An isoleucine, flanked by valine and glycine on one helix, offers a hydrophobic foothold on the target, a DUF86 domain-containing protein from Actinomycetes.

Target sequence: MKLDTASRRRIEVFELRLRIELATIEAYHRVCQPESPLLYINNVPGRISIVIGLVPPEEVTEAAGLVRLVRHVYGRASDILHGRSSMLDAPDVIIDEWRSIVERLEDLTGVRSNASSR

The starting design, a helical minibinder of 90 residues: SNKEKISRLIKKFFEKHKVPDKIQFVIIAFAFRPGTTPEEVEQTFYILKKIGFLSEQFQKEENLEKLIKFVAALVENRKNVNEEEVEKLI

A model of the two together, with the target as the first chain:
Amino acid sequence: MKLDTASRRRIEVFELRLRIELATIEAYHRVCQPESPLLYINNVPGRISIVIGLVPPEEVTEAAGLVRLVRHVYGRASDILHGRSSMLDAPDVIIDEWRSIVERLEDLTGVRSNASSR
Amino acid sequence: SNKEKISRLIKKFFEKHKVPDKIQFVIIAFAFRPGTTPEEVEQTFYILKKIGFLSEQFQKEENLEKLIKFVAALVENRKNVNEEEVEKLI
């Protein structure tokens, strides 16, 4: 029996959102350790900005663009998973684009690099 | 250590000025870069407060990107920034 297309897409949307959450936690730890000073784990859209602390100054403009894209993906994925938007708003070509954005985020934070370094 | 001083400075500043969460993350991203001093952090706060970049309206995406680019420019220069330079960025 095959999973229908909407089910496969919904699972991937869930996974993409989770990957964003995990990558930004890793970024926060890399920026702030050992002085984990203030900030609340609950604000994922806000936490995404922390990745600009991982890049040299000359790359900050490019990183800011990535932050904007990742925040958009996280918001759209959240809308779908909470029932505020339809899966029809996320066809395969859009999900492919979202996956590429999340992979760029994971590369920047080192999450994916560690996994693939073998 | 500088990071301990910066952490205490940031905590006081965020509480005093009720800095919105998304703006807090931008400030933290730059404040904990290697080599950053407490004096540079204070200078950055002064400038951000003066130009109004700490208000709720700067939590909107288009304004957050402007804030990030502005703080990056301040960090890259690592110079005293005078009021004329601040006015150019407005």
């Amino acid at each position: 029996m095959k999973l229908d297309t909407a089910s496969r897409r919904r699972i991937e949307v869930f996974e993409l959102r989770l990957r964003i959450e995990l990558a930004t936690i890793e970024a926060y730890h890399r920026v702030c350790q050992p002085e984990s000073p203030l900030l609340y784990i609950n604000n994922v859209p806000g936490r995404i900005s922390i990745v600009i602390g991982l890049v040299p100054p000359e790359e900050v403009t490019e990183a800011a663009g990535l932050v904007r894209l990742v925040r958009h993906v996280y918001g759209r994925a959240s809308d779908i998973l909470h029932g505020r938007s339809s899966m029809l708003d996320a066809p395969d070509v859009i999900i492919d684009e979202w996956r590429s954005i999340v992979e760029r985020l994971e590369d920047l934070t080192g999450v994916r690099s560690n996994a693939s370094s073998r | 250590s500088n990071k301990e001083k910066i952490s205490r400075l940031i905590k006081k500043f965020f509480e005093k000025h009720k800095v919105p969460d998304k703006i807090q993350f931008v400030i933290i991203a730059f404040a904990f870069r290697p080599g950053t001093t407490p004096e540079e952090v204070e200078q950055t706060f002064y400038i951000l407060k003066k130009i109004g970049f700490l208000s709720e309206q700067f939590q909107k995406e288009e304004n957050l990107e402007k804030l990030i680019k502005f703080v990056a420019a301040l960090v890259e220069n690592r110079k005293n920034v005078n009021e004329e330079e601040v006015e150019k960025l407005i």

All structures, and every rise or fall in binding, come from computation rather than experiment. Each variant mutates the current lead, the best binder so far.

Problem: Ile10 in binder helix 1 rests on target Leu38, while Lys22 in helix 2 lies against target Pro45 and Gly46, near the like-charged Arg71. What does Ile10→Leu/Lys22→Arg do?

Solution: It gives a predicted gain and becomes the current lead. Leu10 keeps the same partner, and Arg22 only grazes the target. These contacts do not explain the gain.

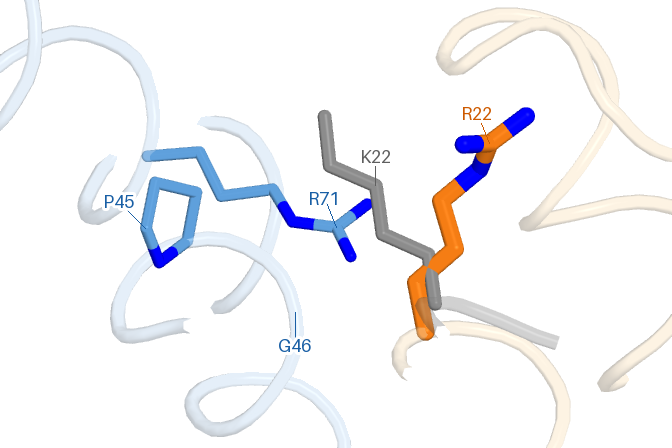
Lys22→Arg beside target Pro45, Gly46 and Arg71, with the old side chain gray, the new one orange and target residues blue. Here and below, any dashes link polar atoms that lie close in one sampled model; the discussion ignores those that don't recur across predictions.

Problem: Binder Asp21 touches target Ile41 and Asn43, while Lys69 and Ala72 in helix 4 touch target Thr61 and Val60, respectively. How does Asp21→Ser/Lys69→Arg/Ala72→Leu fare?

Solution: It comes out far behind in the prediction. Ser21 hydrogen-bonds to target Asn43 and Leu72 stays on target Val60, but Arg69 finds no lasting partner. Helix 1 also loses contacts, which may contribute.

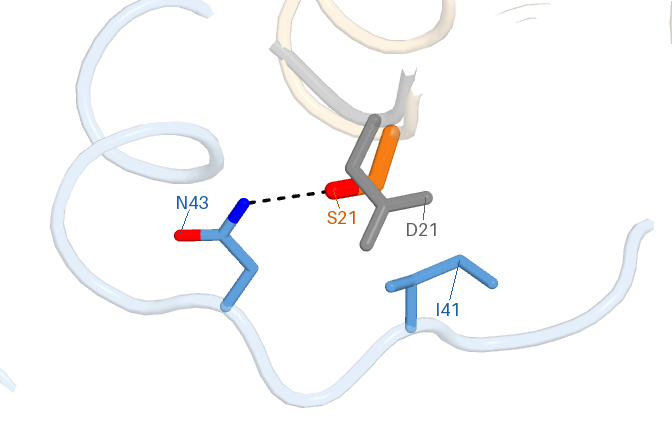
Asp21→Ser beside target Ile41 and Asn43.

Problem: In binder helix 2, Val26 brushes target Ser49, Phe30 covers target Ile52 and Val60, and Phe32 meets target Val31 and Cys32. What follows from Val26→Leu/Phe30→Tyr/Phe32→Asp?

Solution: The predicted loss is large, with no reliable pose. Placing a charge against a nonpolar patch is a plausible cause, though no mutation is isolated.

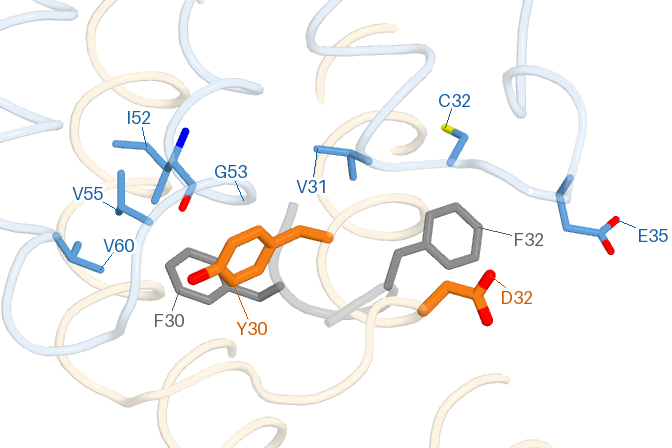
Phe30→Tyr/Phe32→Asp laid onto the earlier pose, near target Val31, Cys32, Ile52 and Val60.

Problem: Binder Phe14 grazes target Leu38, while Ile68 and Lys69 in helix 4 contact target Ile52 and Thr61. What about Phe14→Val/Ile68→Leu/Lys69→His?

Solution: Predicted binding is about unchanged, so the current lead stays. Leu68 still meets target Ile52, while Val14 and His69 lack steady partners. Helix 1 trades target Leu38 for Glu35 and Pro37, perhaps an even exchange.

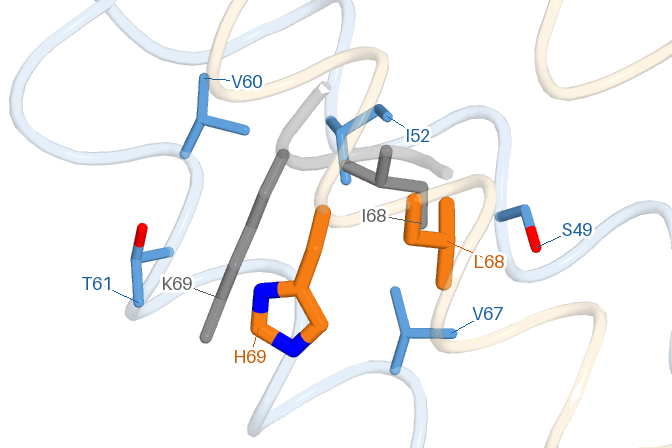
Ile68→Leu/Lys69→His near target Ile52, Val60 and Thr61.

Problem: Binder Arg22 skims the surface, Phe25 nestles among target Tyr28, Ile41, Gly46, Arg47 and Ile50, and the binder's loop residue Arg33 hydrogen-bonds to the backbone of target Val55. How does Arg22→Ile/Phe25→Gln/Arg33→Lys compare?

Solution: It is predicted to diminish binding greatly, and the binder cannot be placed with confidence. Lost aromatic packing or a disturbed backbone bond could be responsible.

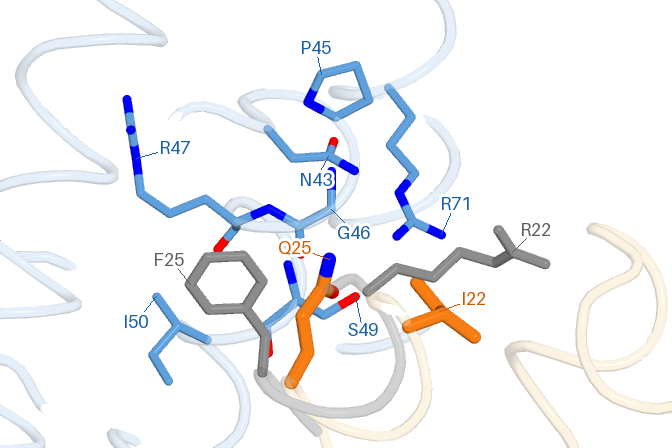
Arg22→Ile/Phe25→Gln laid onto the earlier pose, near target Gly46, Arg47, Ile50 and Arg71.

Problem: Ser7 in binder helix 1 just reaches target Leu38. What does Ser7→Tyr bring?

Solution: It brings a large predicted loss and no dependable pose. The bulky ring probably lacks room here.

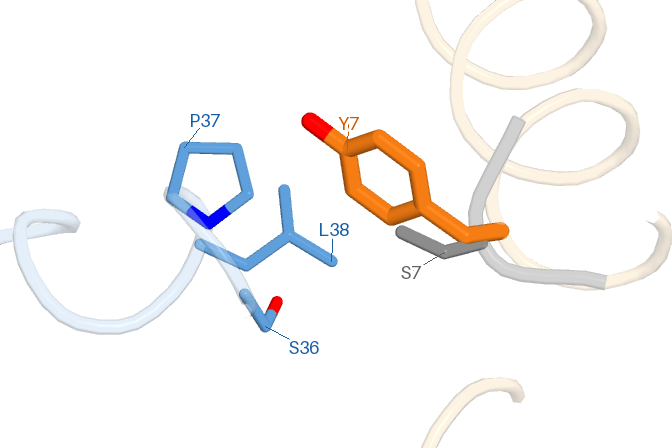
Ser7→Tyr beside target Ser36, Pro37 and Leu38.

Problem: Binder Arg22 lightly contacts target Asn43, Gly46 and Arg71. What happens with Arg22→Asp?

Solution: The variant comes out ahead in the prediction and becomes the current lead. Asp22 hydrogen-bonds to target Asn43, and a negative charge probably suits the neighborhood of target Arg71 better.

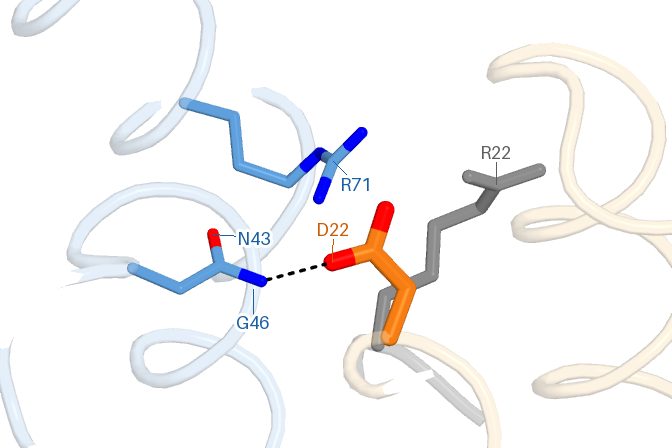
Arg22→Asp beside target Asn43, Gly46 and Arg71.

Problem: Binder Phe25 now lies against target Tyr28, Leu39, Gly46 and Arg47. How does Phe25→Gly fare?

Solution: Predicted binding falls steeply. Gly25 only skims target Ile41, Gly46, Ser49 and Ile50, and helix 1 rearranges its contacts. In this lead, the ring apparently supplies packing that nothing replaces.

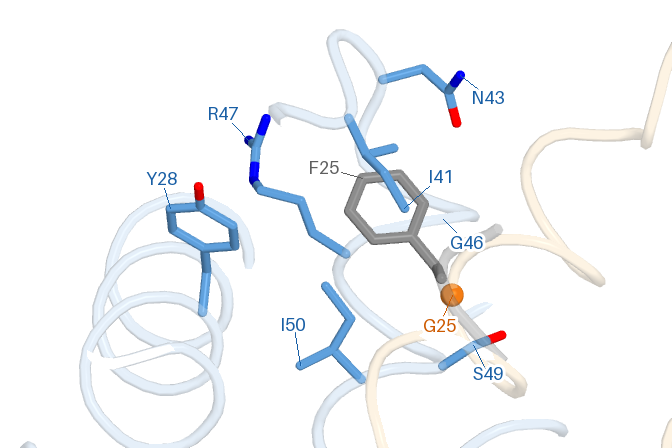
Phe25→Gly near target Tyr28, Gly46, Arg47 and Ile50.

Problem: Lys3 in binder helix 1 hydrogen-bonds to the backbone of target Val31 and Gln33, Ser7 brushes target Glu35 and Leu38, and Phe30 spans target Ile52 and Val60. What comes of Lys3→Arg/Ser7→Ala/Phe30→Leu?

Solution: A large predicted loss results. Arg3 keeps the backbone bonds and Ala7 meets target Glu35, but Leu30 no longer reaches target Val60, which may account for part of the loss.

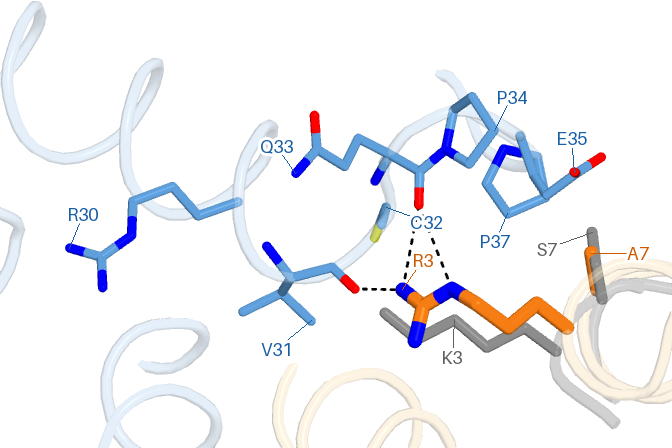
Lys3→Arg/Ser7→Ala near target Val31, Gln33 and Glu35.

Problem: With binder Lys3 on that same backbone stretch and Phe25 over target Gly46 and Arg47, what does Lys3→Arg/Phe25→Gly do?

Solution: It lands far behind in the prediction. Arg3 bonds to the backbone of target Val31 and Cys32, while Gly25 makes only glancing contact. Arginine evidently does not offset the missing ring.

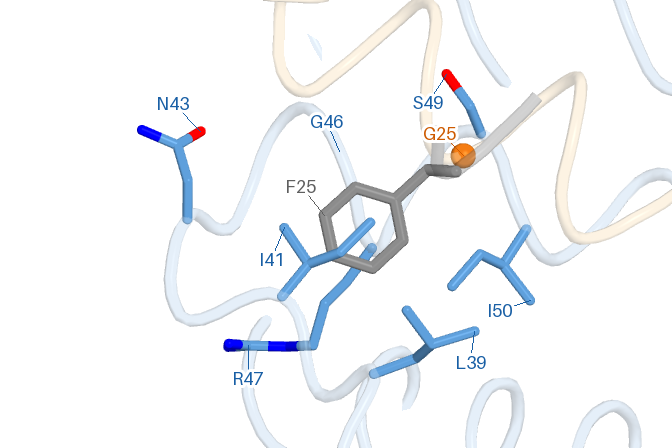
Phe25→Gly near target Leu39, Gly46 and Arg47.

Problem: Binder Leu10 touches target Leu38, Ala29 in helix 2 sits against target Ile50 and Ile52, and Arg33 bonds to the backbone of target Ile52 and Val55. How about Leu10→Val/Ala29→Leu/Arg33→Gln?

Solution: The set is predicted to diminish binding sharply, leaving no trustworthy pose. Leu29 may crowd a tight spot, or Gln33 may fall short of the backbone; the effects cannot be separated.

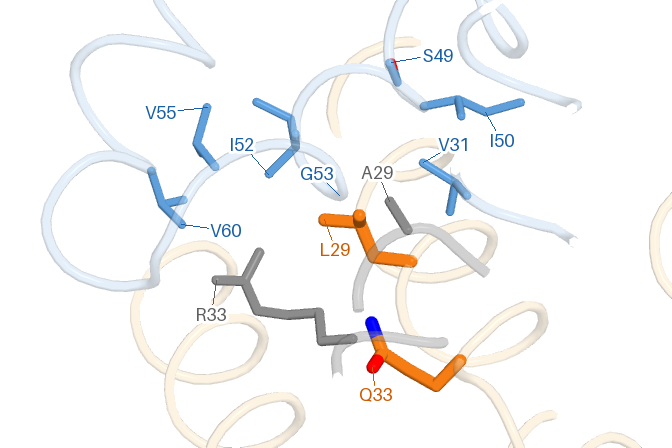
Ala29→Leu/Arg33→Gln near target Ile50, Ile52 and Val55.

Problem: Binder Phe30 bridges target Ile52 and Val60. What does Phe30→Leu do alone?

Solution: It gives a predicted loss, though less than it does alongside Lys3→Arg/Ser7→Ala. Leu30 leaves target Val60 and scarcely reaches Ile52, suggesting that this patch needs a larger side chain.

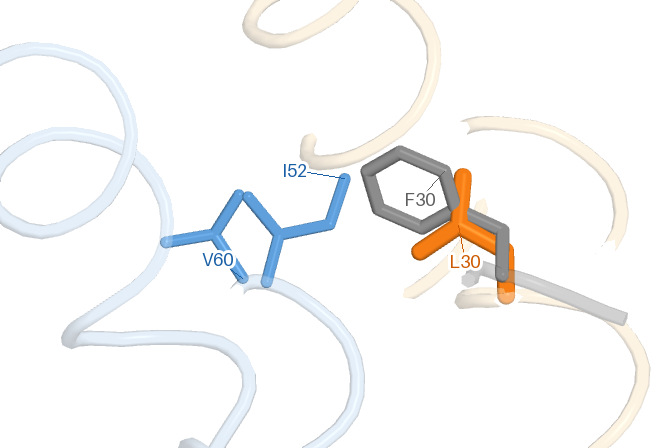
Phe30→Leu beside target Ile52 and Val60.

Problem: Binder Leu10 rests on target Leu38, Phe32 rests on target Val31 and Cys32, and Leu64 in helix 4 grazes target Ser49 and Arg71. Where does Leu10→Thr/Phe32→Ile/Leu64→Trp land?

Solution: It comes out far behind in the prediction, without a credible pose. Both variants that replace binder Phe32 end this way, hinting that its ring matters, but neither tests it alone.

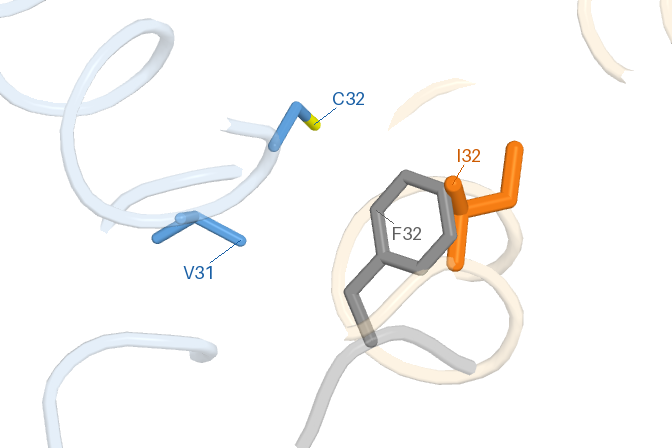
Phe32→Ile beside target Val31 and Cys32.

Problem: Binder Lys3 bonds to the backbone of target Val31 and Gln33, and Asp22 to target Asn43. What is the effect of Lys3→Arg/Asp22→Arg?

Solution: The pair is predicted to diminish binding. Arg3 keeps those bonds and adds target Cys32, whereas Arg22 merely brushes target Gly46. Undoing the earlier charge swap is the likelier cause.

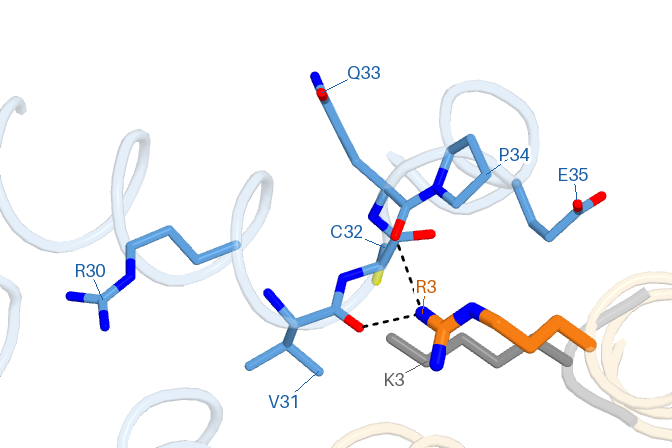
Lys3→Arg near target Val31, Cys32 and Gln33.

Problem: Binder Leu10 touches target Leu38, Phe30 covers target Ile52 and Val60, and Glu65 in helix 4 forms a salt bridge with target Arg68. How does Leu10→His/Phe30→Trp/Glu65→Gln compare?

Solution: It is predicted to boost binding and becomes the current lead. The pose shifts, with Trp30 hydrogen-bonding to the backbone of target Ile52 and lying against target Gly53 and Pro57. His10 and Gln65 have no steady partners. Tryptophan's broader ring and NH donor may help, although the credit belongs to the set.

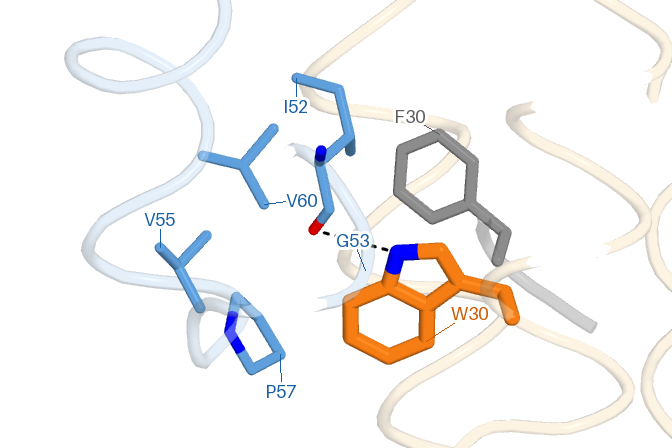
Phe30→Trp near target Ile52, Gly53 and Pro57.

Problem: Binder Phe25 contacts target Tyr28, Ile41, Gly46, Arg47 and Ile50. What does Phe25→Gly do in this lead?

Solution: Here it yields a predicted gain and is kept. Gly25 itself hardly meets the target, but binder Asp22 gains a backbone hydrogen bond to target Ser49, and Lys3 regains the backbone of target Gln33. In the shifted pose, removing the ring may let helix 2 settle closer.

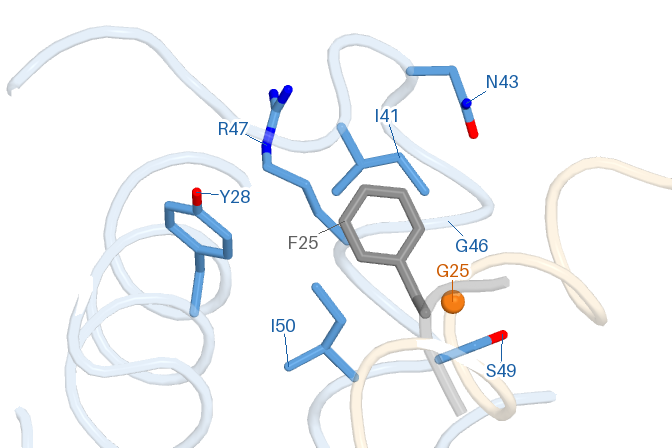
Phe25→Gly near target Tyr28, Ile41, Gly46 and Ser49.

The best design carries Ile10→His/Lys22→Asp/Phe25→Gly/Phe30→Trp/Glu65→Gln and comes out far ahead of the start in the prediction, with a confidently modelled interface.

Final sequence: SNKEKISRLHKKFFEKHKVPDDIQGVIIAWAFRPGTTPEEVEQTFYILKKIGFLSEQFQKEENLQKLIKFVAALVENRKNVNEEEVEKLI

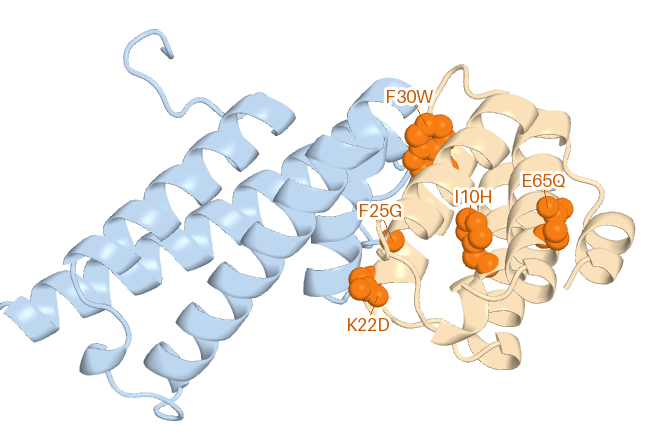
The final complex, with the target pale blue, the binder pale orange and side chains that differ from the start as orange spheres.

The predictions favor an interface built around binder helix 2. It has an acidic residue at 22 to pair with target Arg71, a small Ala29 against target Ile50, a large aromatic at 30 that in the final pose meets target Pro57, and hydrophobic Ile28 and Phe32 on target Ile41 and Cys32. Long, basic side chains at binder positions 3 and 33 hold the target's backbone. Of these preferences, only those at 22 and 30 are tested by single mutations.

In the final model, binder helix 3 also covers target Pro57, Val60 and Thr61, and binder Phe53 lies against target Ile52, Ala64, Val67 and Arg68, though no variant probes these binder residues.

The predictions disfavor a positive charge at binder position 22, tyrosine at 7 and leucine at 30, and, less certainly, replacing Ala29, Phe32 or Arg33. Position 25 depends on its setting: phenylalanine is favored in the earlier pose, and glycine only once Leu10→His/Phe30→Trp/Glu65→Gln has moved the binder.